# Substitutions in an antibody Fv modelled against lysyl-tRNA synthetase

The target was lysyl-tRNA synthetase from Vibrionaceae, or possibly one domain of it. Its site combined strands, helices and loops, with hydrophobic side chains lying among acidic ones.

Target sequence: MKLKQLKSWIQAHPDNVPHCYVIAHAGGAQYVVEVDVKQKLEPLKEDHTDEVMHFDSLDQVSEKLRKIGVKQATLRLMDPYDEFGPAEASCKEDMDITL

Starting Fv: VH: EVQLQESGPSLVKPSQTLSLTCSVTGDSIINHILSWIRKFPGNKLEYMGYIISSRIKNYHPSLKSRISITRDTSKNQYYLQLNSVTTEDTATYYCARYRDEYWGQGTSVTVSS VL: DIVLTQSPATLSVTPGDSVSLSCRASQSVENLLHWYQQKSHESPRLLIKYTSISLSGIPSRFSGSGSGTDFTLSINSVETEDFGMYFCQQRYSNPITFGGGTKLEIK

The two are predicted to dock like this:
């Protein structure tokens, strides 16, 4: 999903905002956003390049989401072992956050 | 090497505010979650809360009316304030990173007249 | 709040013995159960995360098992450096909580 599509969705349906997941990889250097579209997580992408958006800090991604009208999200903390170990998500931790 | 170090007063009077600092060296704090934990006499541990970012925090419900956790990324420091302390707040206070399991050495605080 | 009950409160052993420390949760915490060691005059140290995953540098004699509500920390052939307090912690539900601890002491 492109950033402009998510922004347009929120403007059209302010009472039905898609749930966003902020994914923090164990490397700690980058964050990505995944949007729940009809029970399927889709990465948030740049409008011009169609590349997955990457953020250098939680402050950065939080500010971006807040500006487009996202007020709540899930912060998903991924363990390095989970990225390279078993395919199950048993080594992740979800935290509800208010933006 | 990442190191965390707590600092602050060792003695605080009842009804005052306890203020502690966690100084971090060896890494920037901007992308880390920091927790405050305390150990009471008798070896009971309480997870007081954590700070995810300058705006995003989680506090233990029993403390939410009198606790504040903040940070200053330019000083690479975290802060704990606990208002209206009583003798029941006598404990060793630790700062610890949420994910990477780095702990400070702890600082002993006594609340007494 | 999820209550973690650790047993026994004190475990007296001779170096070389193998021991098991129990942690029981008041409701399921899935695998979000972690084990800490705290020696005298030291800060807690994480030994095992996610029930069974050892951190780098933790001796192989430490292992974790269990799921849901019943969890075990096993120490195979206790060494003198292992004496101290052991705490379980759950991160399944806020508030994050610790068990009351088990003291491992020399007999």
């Amino acid at each position: 999903m492109k950033l402009k599509q998510l922004k347009s969705w929120i403007q059209a349906h302010p009472d039905n905002v898609p749930h966003c997941y902020v994914i923090a990889h164990a490397g700690g250097a980058q964050y990505v956003v995944e949007v729940d579209v009809k029970q399927k997580l889709e990465p948030l992408k740049e409008d011009h390049t169609d590349e997955v958006m990457h953020f250098d800090s939680l402050d950065q991604v939080s500010e971006k989401l807040r500006k487009i009208g996202v007020k709540q999200a899930t912060l998903r903390l991924m363990d390095p072992y989970d990225e390279f170990g078993p395919a199950e998500a048993s080594c992740k931790e979800d935290m509800d956050i208010t933006l | 090497e990442v190191q965390l170090q707590e600092s602050g007063p060792s003695l605080v009077k009842p009804s005052q505010t306890l203020s502690l600092t966690c100084s971090v060296t060896g890494d920037s704090i901007i992308n880390h979650i920091l927790s405050w934990i305390r150990k009471f006499p008798g070896n009971k541990l309480e997870y007081m809360g954590y700070i995810i970012s300058s705006r995003i925090k989680n506090y233990h419900p029993s403390l939410k009316s009198r606790i504040s956790i903040t940070r200053d990324t330019s000083k690479n420091q975290y802060y704990l304030q606990l208002n209206s302390v009583t003798t029941e707040d006598t404990a060793t206070y630790y700062c610890a990173r949420y994910r990477d399991e780095y702990w400070g050495q702890g600082t002993s605080v006594t609340v007494s007249s | 709040d999820i209550v973690l009950t650790q047993s026994p409160a004190t475990l007296s052993v001779t170096p070389g013995d193998s021991v098991s420390l129990s942690c029981r949760a008041s409701q399921s915490v899935e695998n979000l159960l972690h084990w800490y060691q705290q020696k005298s005059h030291e800060s807690p140290r994480l030994l095992i995360k996610y029930t069974s995953i050892s951190l780098s540098g933790i001796p192989s004699r430490f292992s974790g098992s269990g799921s849901g509500t019943d969890f075990t920390l096993s120490i195979n052939s206790v060494e003198t450096e292992d004496f101290g307090m052991y705490f379980c912690q759950q991160r399944y539900s806020n508030p994050i909580t610790f068990g009351g601890g088990t003291k491992l002491e020399i007999k």

All structures and changes in binding came from computation, not experiment. H: and L: mark the antibody's heavy and light chains, each numbered sequentially, and unprefixed residues belong to the target. The starting Fv was the first lead.

## H:I52L

H:I52L caused a large decrease in predicted affinity. In CDR-H2, the isoleucine had packed against L58, L75 and M95, whereas the mutant could not be placed reliably. Leucine is equally hydrophobic but branches farther from the backbone, so shape probably mattered.

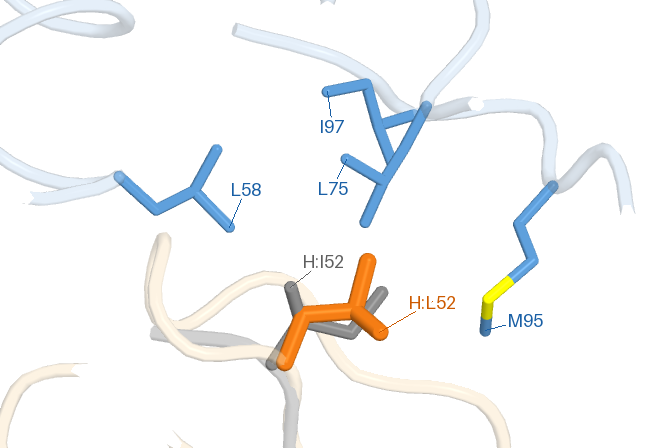
H:I52L overlaid on the earlier pose near L58, L75, M95 and I97, with the old side chain gray, the new one orange and target residues blue. Only one of the repeated predictions is pictured each time, with dashes for its possible hydrogen bonds; the discussion ignores those that don't recur across predictions.

## H:Y98N + L:N31Y

With H:Y98N + L:N31Y, computed binding went down sharply. H:Y98 in CDR-H3 had lain against L77, E93 and M95 and hydrogen-bonded to E93, while L:N31 in CDR-L1 had bonded to the S90 backbone. No dependable pose emerged, and either substitution could have been responsible.

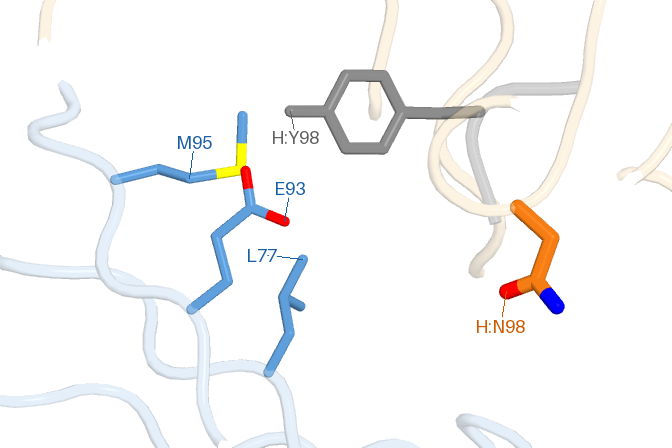
H:Y98N with L77, E93 and M95.

## H:Y50R

H:Y50R was predicted to bind more tightly and became the current lead. This CDR-H2 position packed against M95 both before and after, and H:I52 lost contact with L75. A positive charge may suit the acidic surroundings, but no new salt bridge appeared, so the contacts left the gain unexplained.

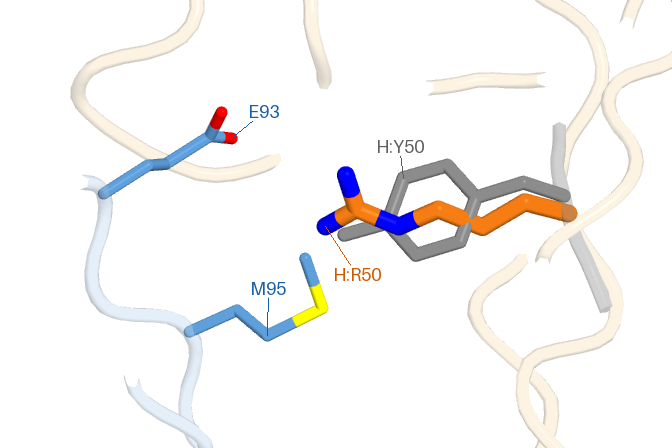
H:Y50R with E93 and M95.

## L:R91K

L:R91K left predicted affinity about the same and was not retained. Lysine preserved this CDR-L3 position's charge and its packing against E93. Packing of H:I33 against M95 and L:N31 against S90 disappeared at no evident net cost.

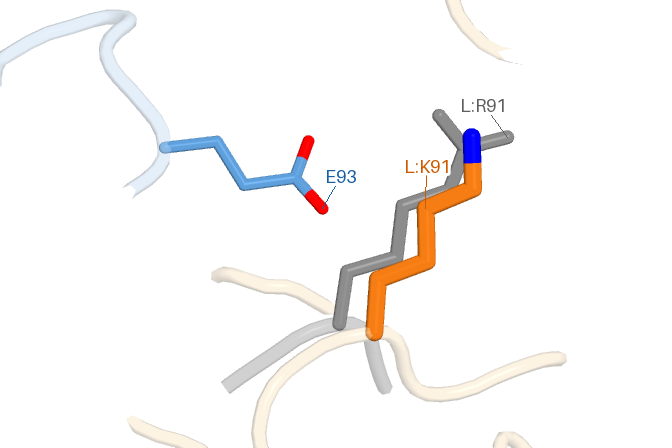
L:R91K beside E93.

## L:N31L

L:N31L was expected to hurt binding badly. Asparagine had hydrogen-bonded to both the backbone and side chain of S90, and the mutant yielded no trustworthy pose. Leucine has a similar size but no polar group, suggesting that those bonds mattered.

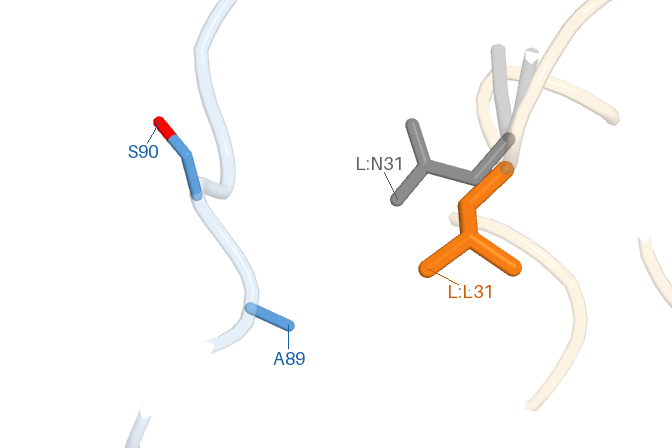
L:N31L near A89 and S90.

## H:Y98H

Computed binding held steady with H:Y98H, and the current lead stayed. Histidine gave up the packing against L77 and M95 but still hydrogen-bonded to E93. New contacts may have compensated: L:R91 formed a salt bridge with E93, L:L32 packed against it, and L:Y50 reached K92.

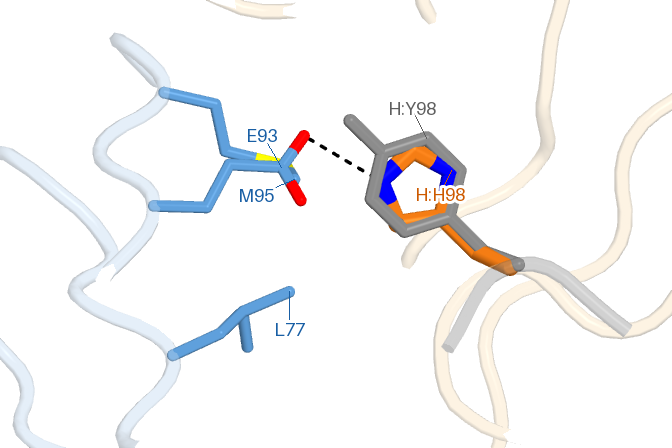
H:Y98H with L77, E93 and M95.

## H:I52Y

H:I52Y was predicted to bind far more weakly. Isoleucine had rested against M95 in the current lead, but tyrosine produced no credible complex. As with leucine, a poor steric fit was the likely cause.

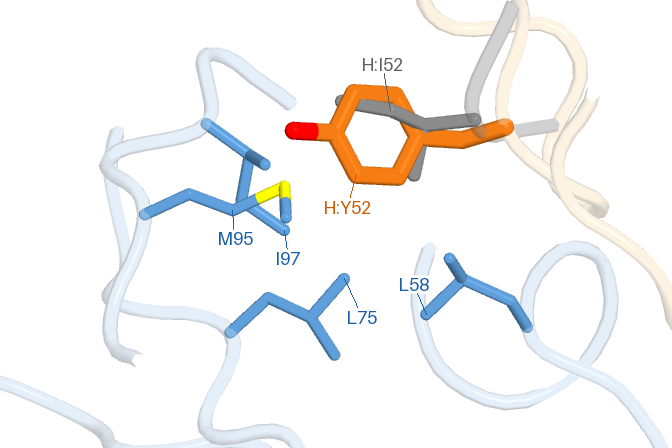
H:I52Y overlaid on the earlier pose near L58, L75, M95 and I97.

## L:I53L

L:I53L made little difference to predicted affinity and was set aside. Both residues merely grazed C91 from CDR-L2, although L:L32 gained contact with E93. Such a peripheral position probably placed few demands on branching.

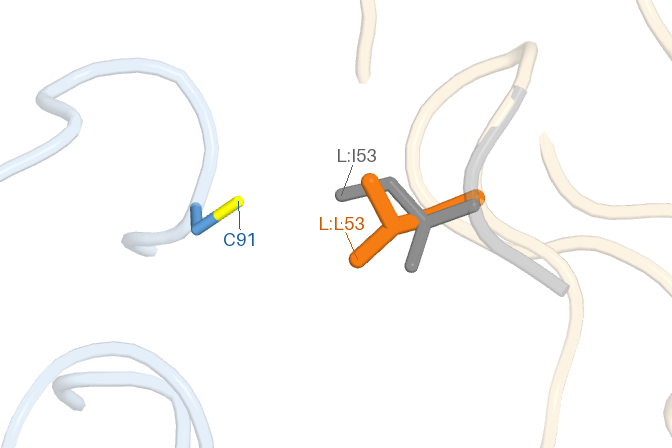
L:I53L near C91.

## H:I56Y + L:R91K

Predicted affinity decreased steeply for H:I56Y + L:R91K. H:I56 in CDR-H2 had packed against I97, and L:R91 against E93, but the mutant's placement was uncertain. Because L:R91K alone had been neutral, the bulky tyrosine was the likelier cause.

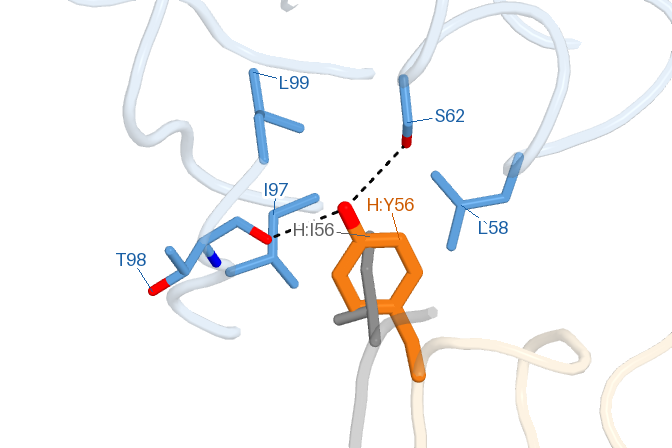
H:I56Y with L58, S62, I97, T98 and L99.

## H:N31H + L:R91K

Computed binding went up with H:N31H + L:R91K, and both substitutions entered the current lead. In CDR-H1, histidine kept asparagine's hydrogen bond to the D56 backbone and exchanged packing against S57 for a bond from its own backbone to Y31. H:I33 shifted from M95 to L58, H:S53 met D59, and L:K91 remained against E93. Since L:R91K alone had changed little, the gain probably came from histidine, perhaps through better seating of the loop.

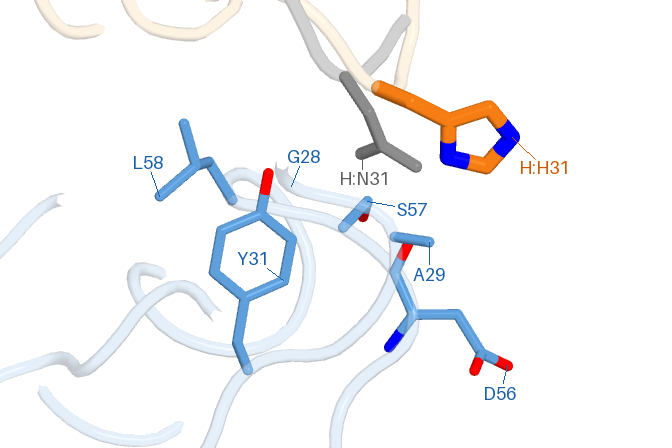
H:N31H with G28, A29, Y31, D56, S57 and L58.

## H:R55W

H:R55W scored far below the current lead in predicted binding. This CDR-H2 arginine had sat close to the like charge of R66. Tryptophan removed that apparent repulsion and packed against S62, while L:K49 reached Y81. The contacts did not explain the loss, though a rigid ring may have suited this polar edge poorly.

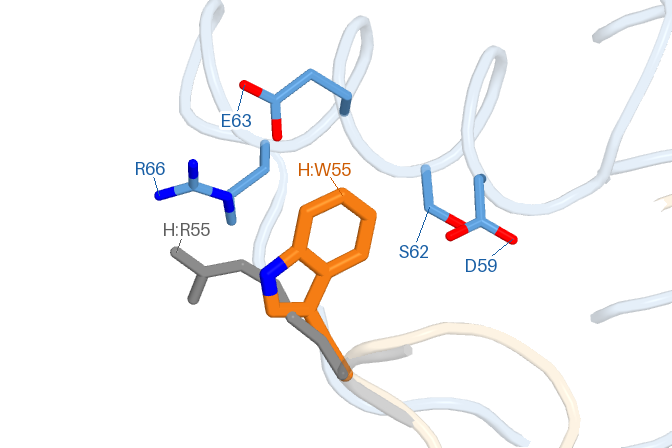
H:R55W near D59, S62, E63 and R66.

## L:Y50R

A large drop in computed binding followed L:Y50R. The CDR-L2 tyrosine had packed against D79 and C91, whereas arginine formed a salt bridge with D79 and bonded to the S90 backbone. The pose shifted, separating L:N31 from that backbone, L:I53 from Y81 and H:I33 from L58. The new polar contacts apparently could not replace the ring's packing.

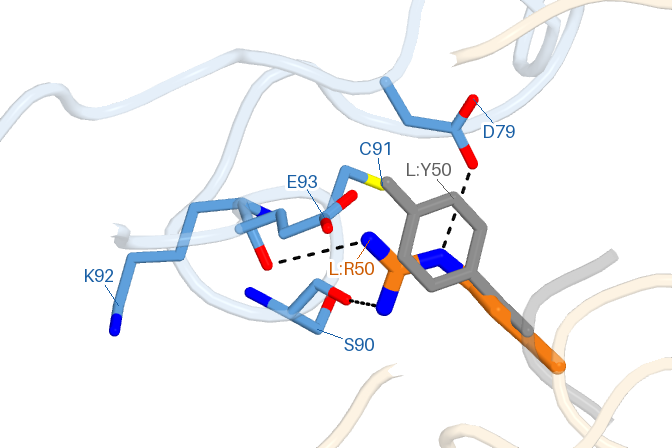
L:Y50R with D79, S90, C91, K92 and E93.

## H:Y98F

H:Y98F was predicted to bind more weakly. Without the hydroxyl, the ring kept L77 but lost its hydrogen bond to E93 and its packing against E93 and M95. A new salt bridge from L:K91 to E93 did not make up the difference. Together with the tolerated histidine, this suggested a need for a ring that can donate a hydrogen bond.

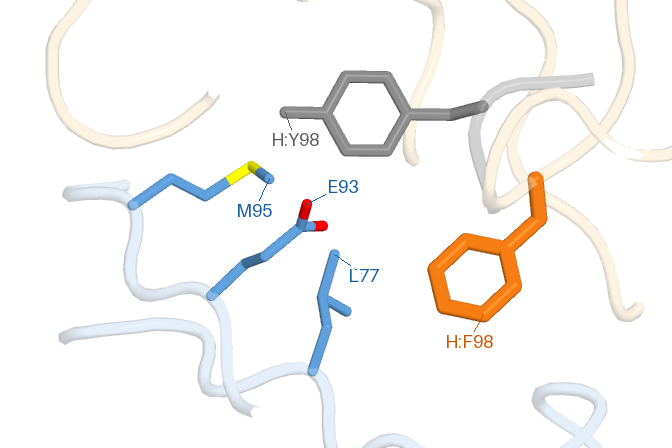
H:Y98F with L77, E93 and M95.

## L:Y50N

L:Y50N greatly decreased predicted affinity. Asparagine bonded to the S90 backbone in place of tyrosine's packing against D79 and C91. H:Y98 moved from E93 and M95 toward G27 and the M78 backbone, while H:R50 formed a salt bridge with E93. Both replacements of L:Y50 thus disturbed other contacts, implying that its ring helped position the Fv.

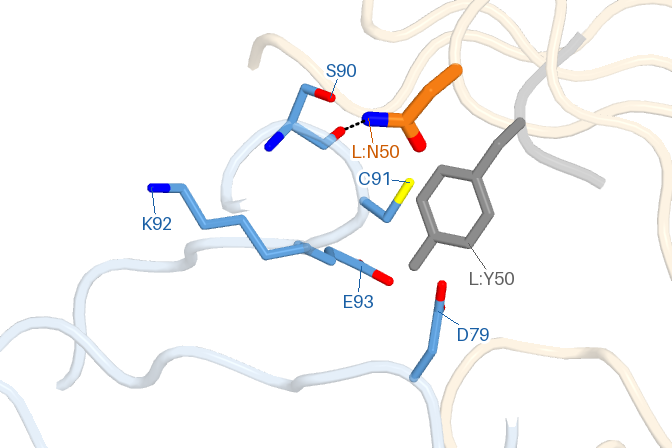
L:Y50N with D79, S90, C91, K92 and E93.

## H:I52V + L:K49G

H:I52V + L:K49G was expected to hurt binding severely. The shorter valine only brushed M95 and its hydrophobic neighbors, while glycine removed the framework lysine's salt bridge to D79. Contacts rearranged around P80 and Y81, and L:N31 lost its bond to S90. The effects of the two substitutions could not be separated.

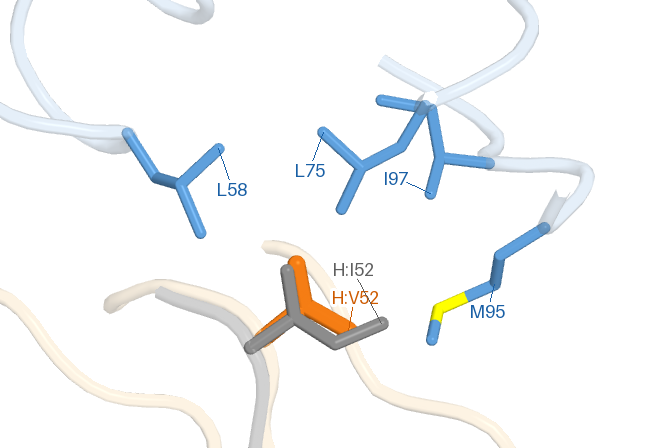
H:I52V with L58, L75, M95 and I97.

## H:I56S

H:I56S increased predicted affinity and was carried into the current lead. Serine kept the contact with I97, added packing against T98 and hydrogen-bonded to its backbone. H:I52 reached I97 and H:R55 reached L99, although H:I33 left L58 and H:S53 left D59. A small polar residue probably let CDR-H2 approach this strand more closely, consistent with the loss seen in the mutant carrying H:I56Y.

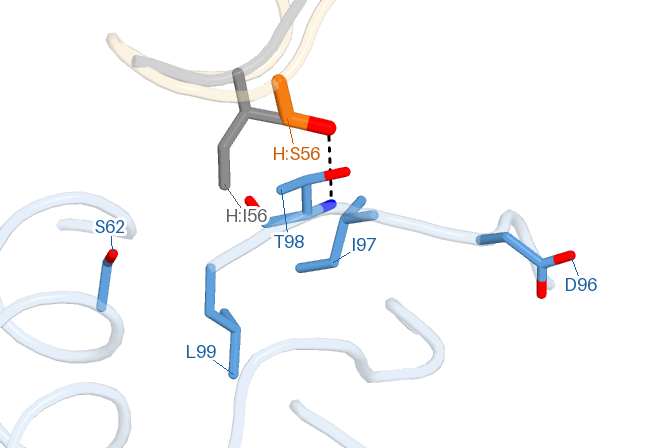
H:I56S with S62, D96, I97, T98 and L99.

## H:S53D

Computed binding fell steeply with H:S53D. Serine in CDR-H2 had packed against L58, which aspartate scarcely reached. Hydrogen bonds from H:S54 to D59 and from H:H31 to Y31 were lost, though L:Y50 gained one to E93. A carboxylate beside hydrophobic L58 and acidic D59 probably unsettled the loop.

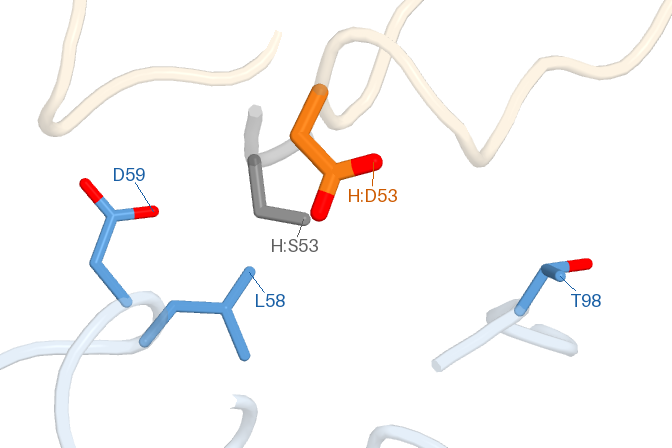
H:S53D near L58, D59 and T98.

## The resulting design

The best design carried H:N31H + H:Y50R + H:I56S + L:R91K. It was predicted to bind far more tightly than the starting Fv, with a confidently modelled interface.

Final Fv: VH: EVQLQESGPSLVKPSQTLSLTCSVTGDSIIHHILSWIRKFPGNKLEYMGRIISSRSKNYHPSLKSRISITRDTSKNQYYLQLNSVTTEDTATYYCARYRDEYWGQGTSVTVSS VL: DIVLTQSPATLSVTPGDSVSLSCRASQSVENLLHWYQQKSHESPRLLIKYTSISLSGIPSRFSGSGSGTDFTLSINSVETEDFGMYFCQQKYSNPITFGGGTKLEIK

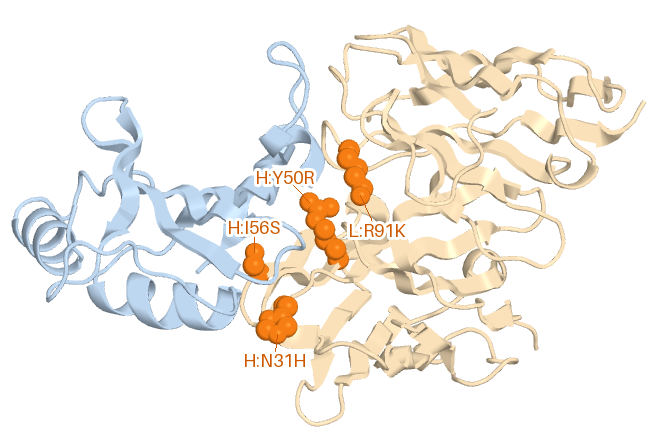
The final complex, with the target pale blue, the binder pale orange and side chains that differ from the start as orange spheres.

## What the predictions favored

On the heavy chain, the predictions favored isoleucine at H:52 against M95 and I97, and a hydrogen-bonding ring at H:98 facing E93. Small, uncharged serines suited H:53 beside L58 and H:56 beside the T98 backbone, with histidine at H:31 near Y31 and D56. Arginine was preferred at H:50 and H:55, for less clear reasons.

On the light chain, they favored tyrosine at L:50 against D79 and C91, and asparagine at L:31 bonding to S90. Either arginine or lysine served at L:91. Salt bridges from H:R71 to D59 and L:K49 to D79 remained in the final model, though neither was tested alone.

The predictions argued against reshaping H:52, adding bulky rings at H:55 or H:56, placing an acid at H:53, removing the hydrogen-bonding groups at H:98 or L:31, and trading the L:Y50 ring for polar contacts.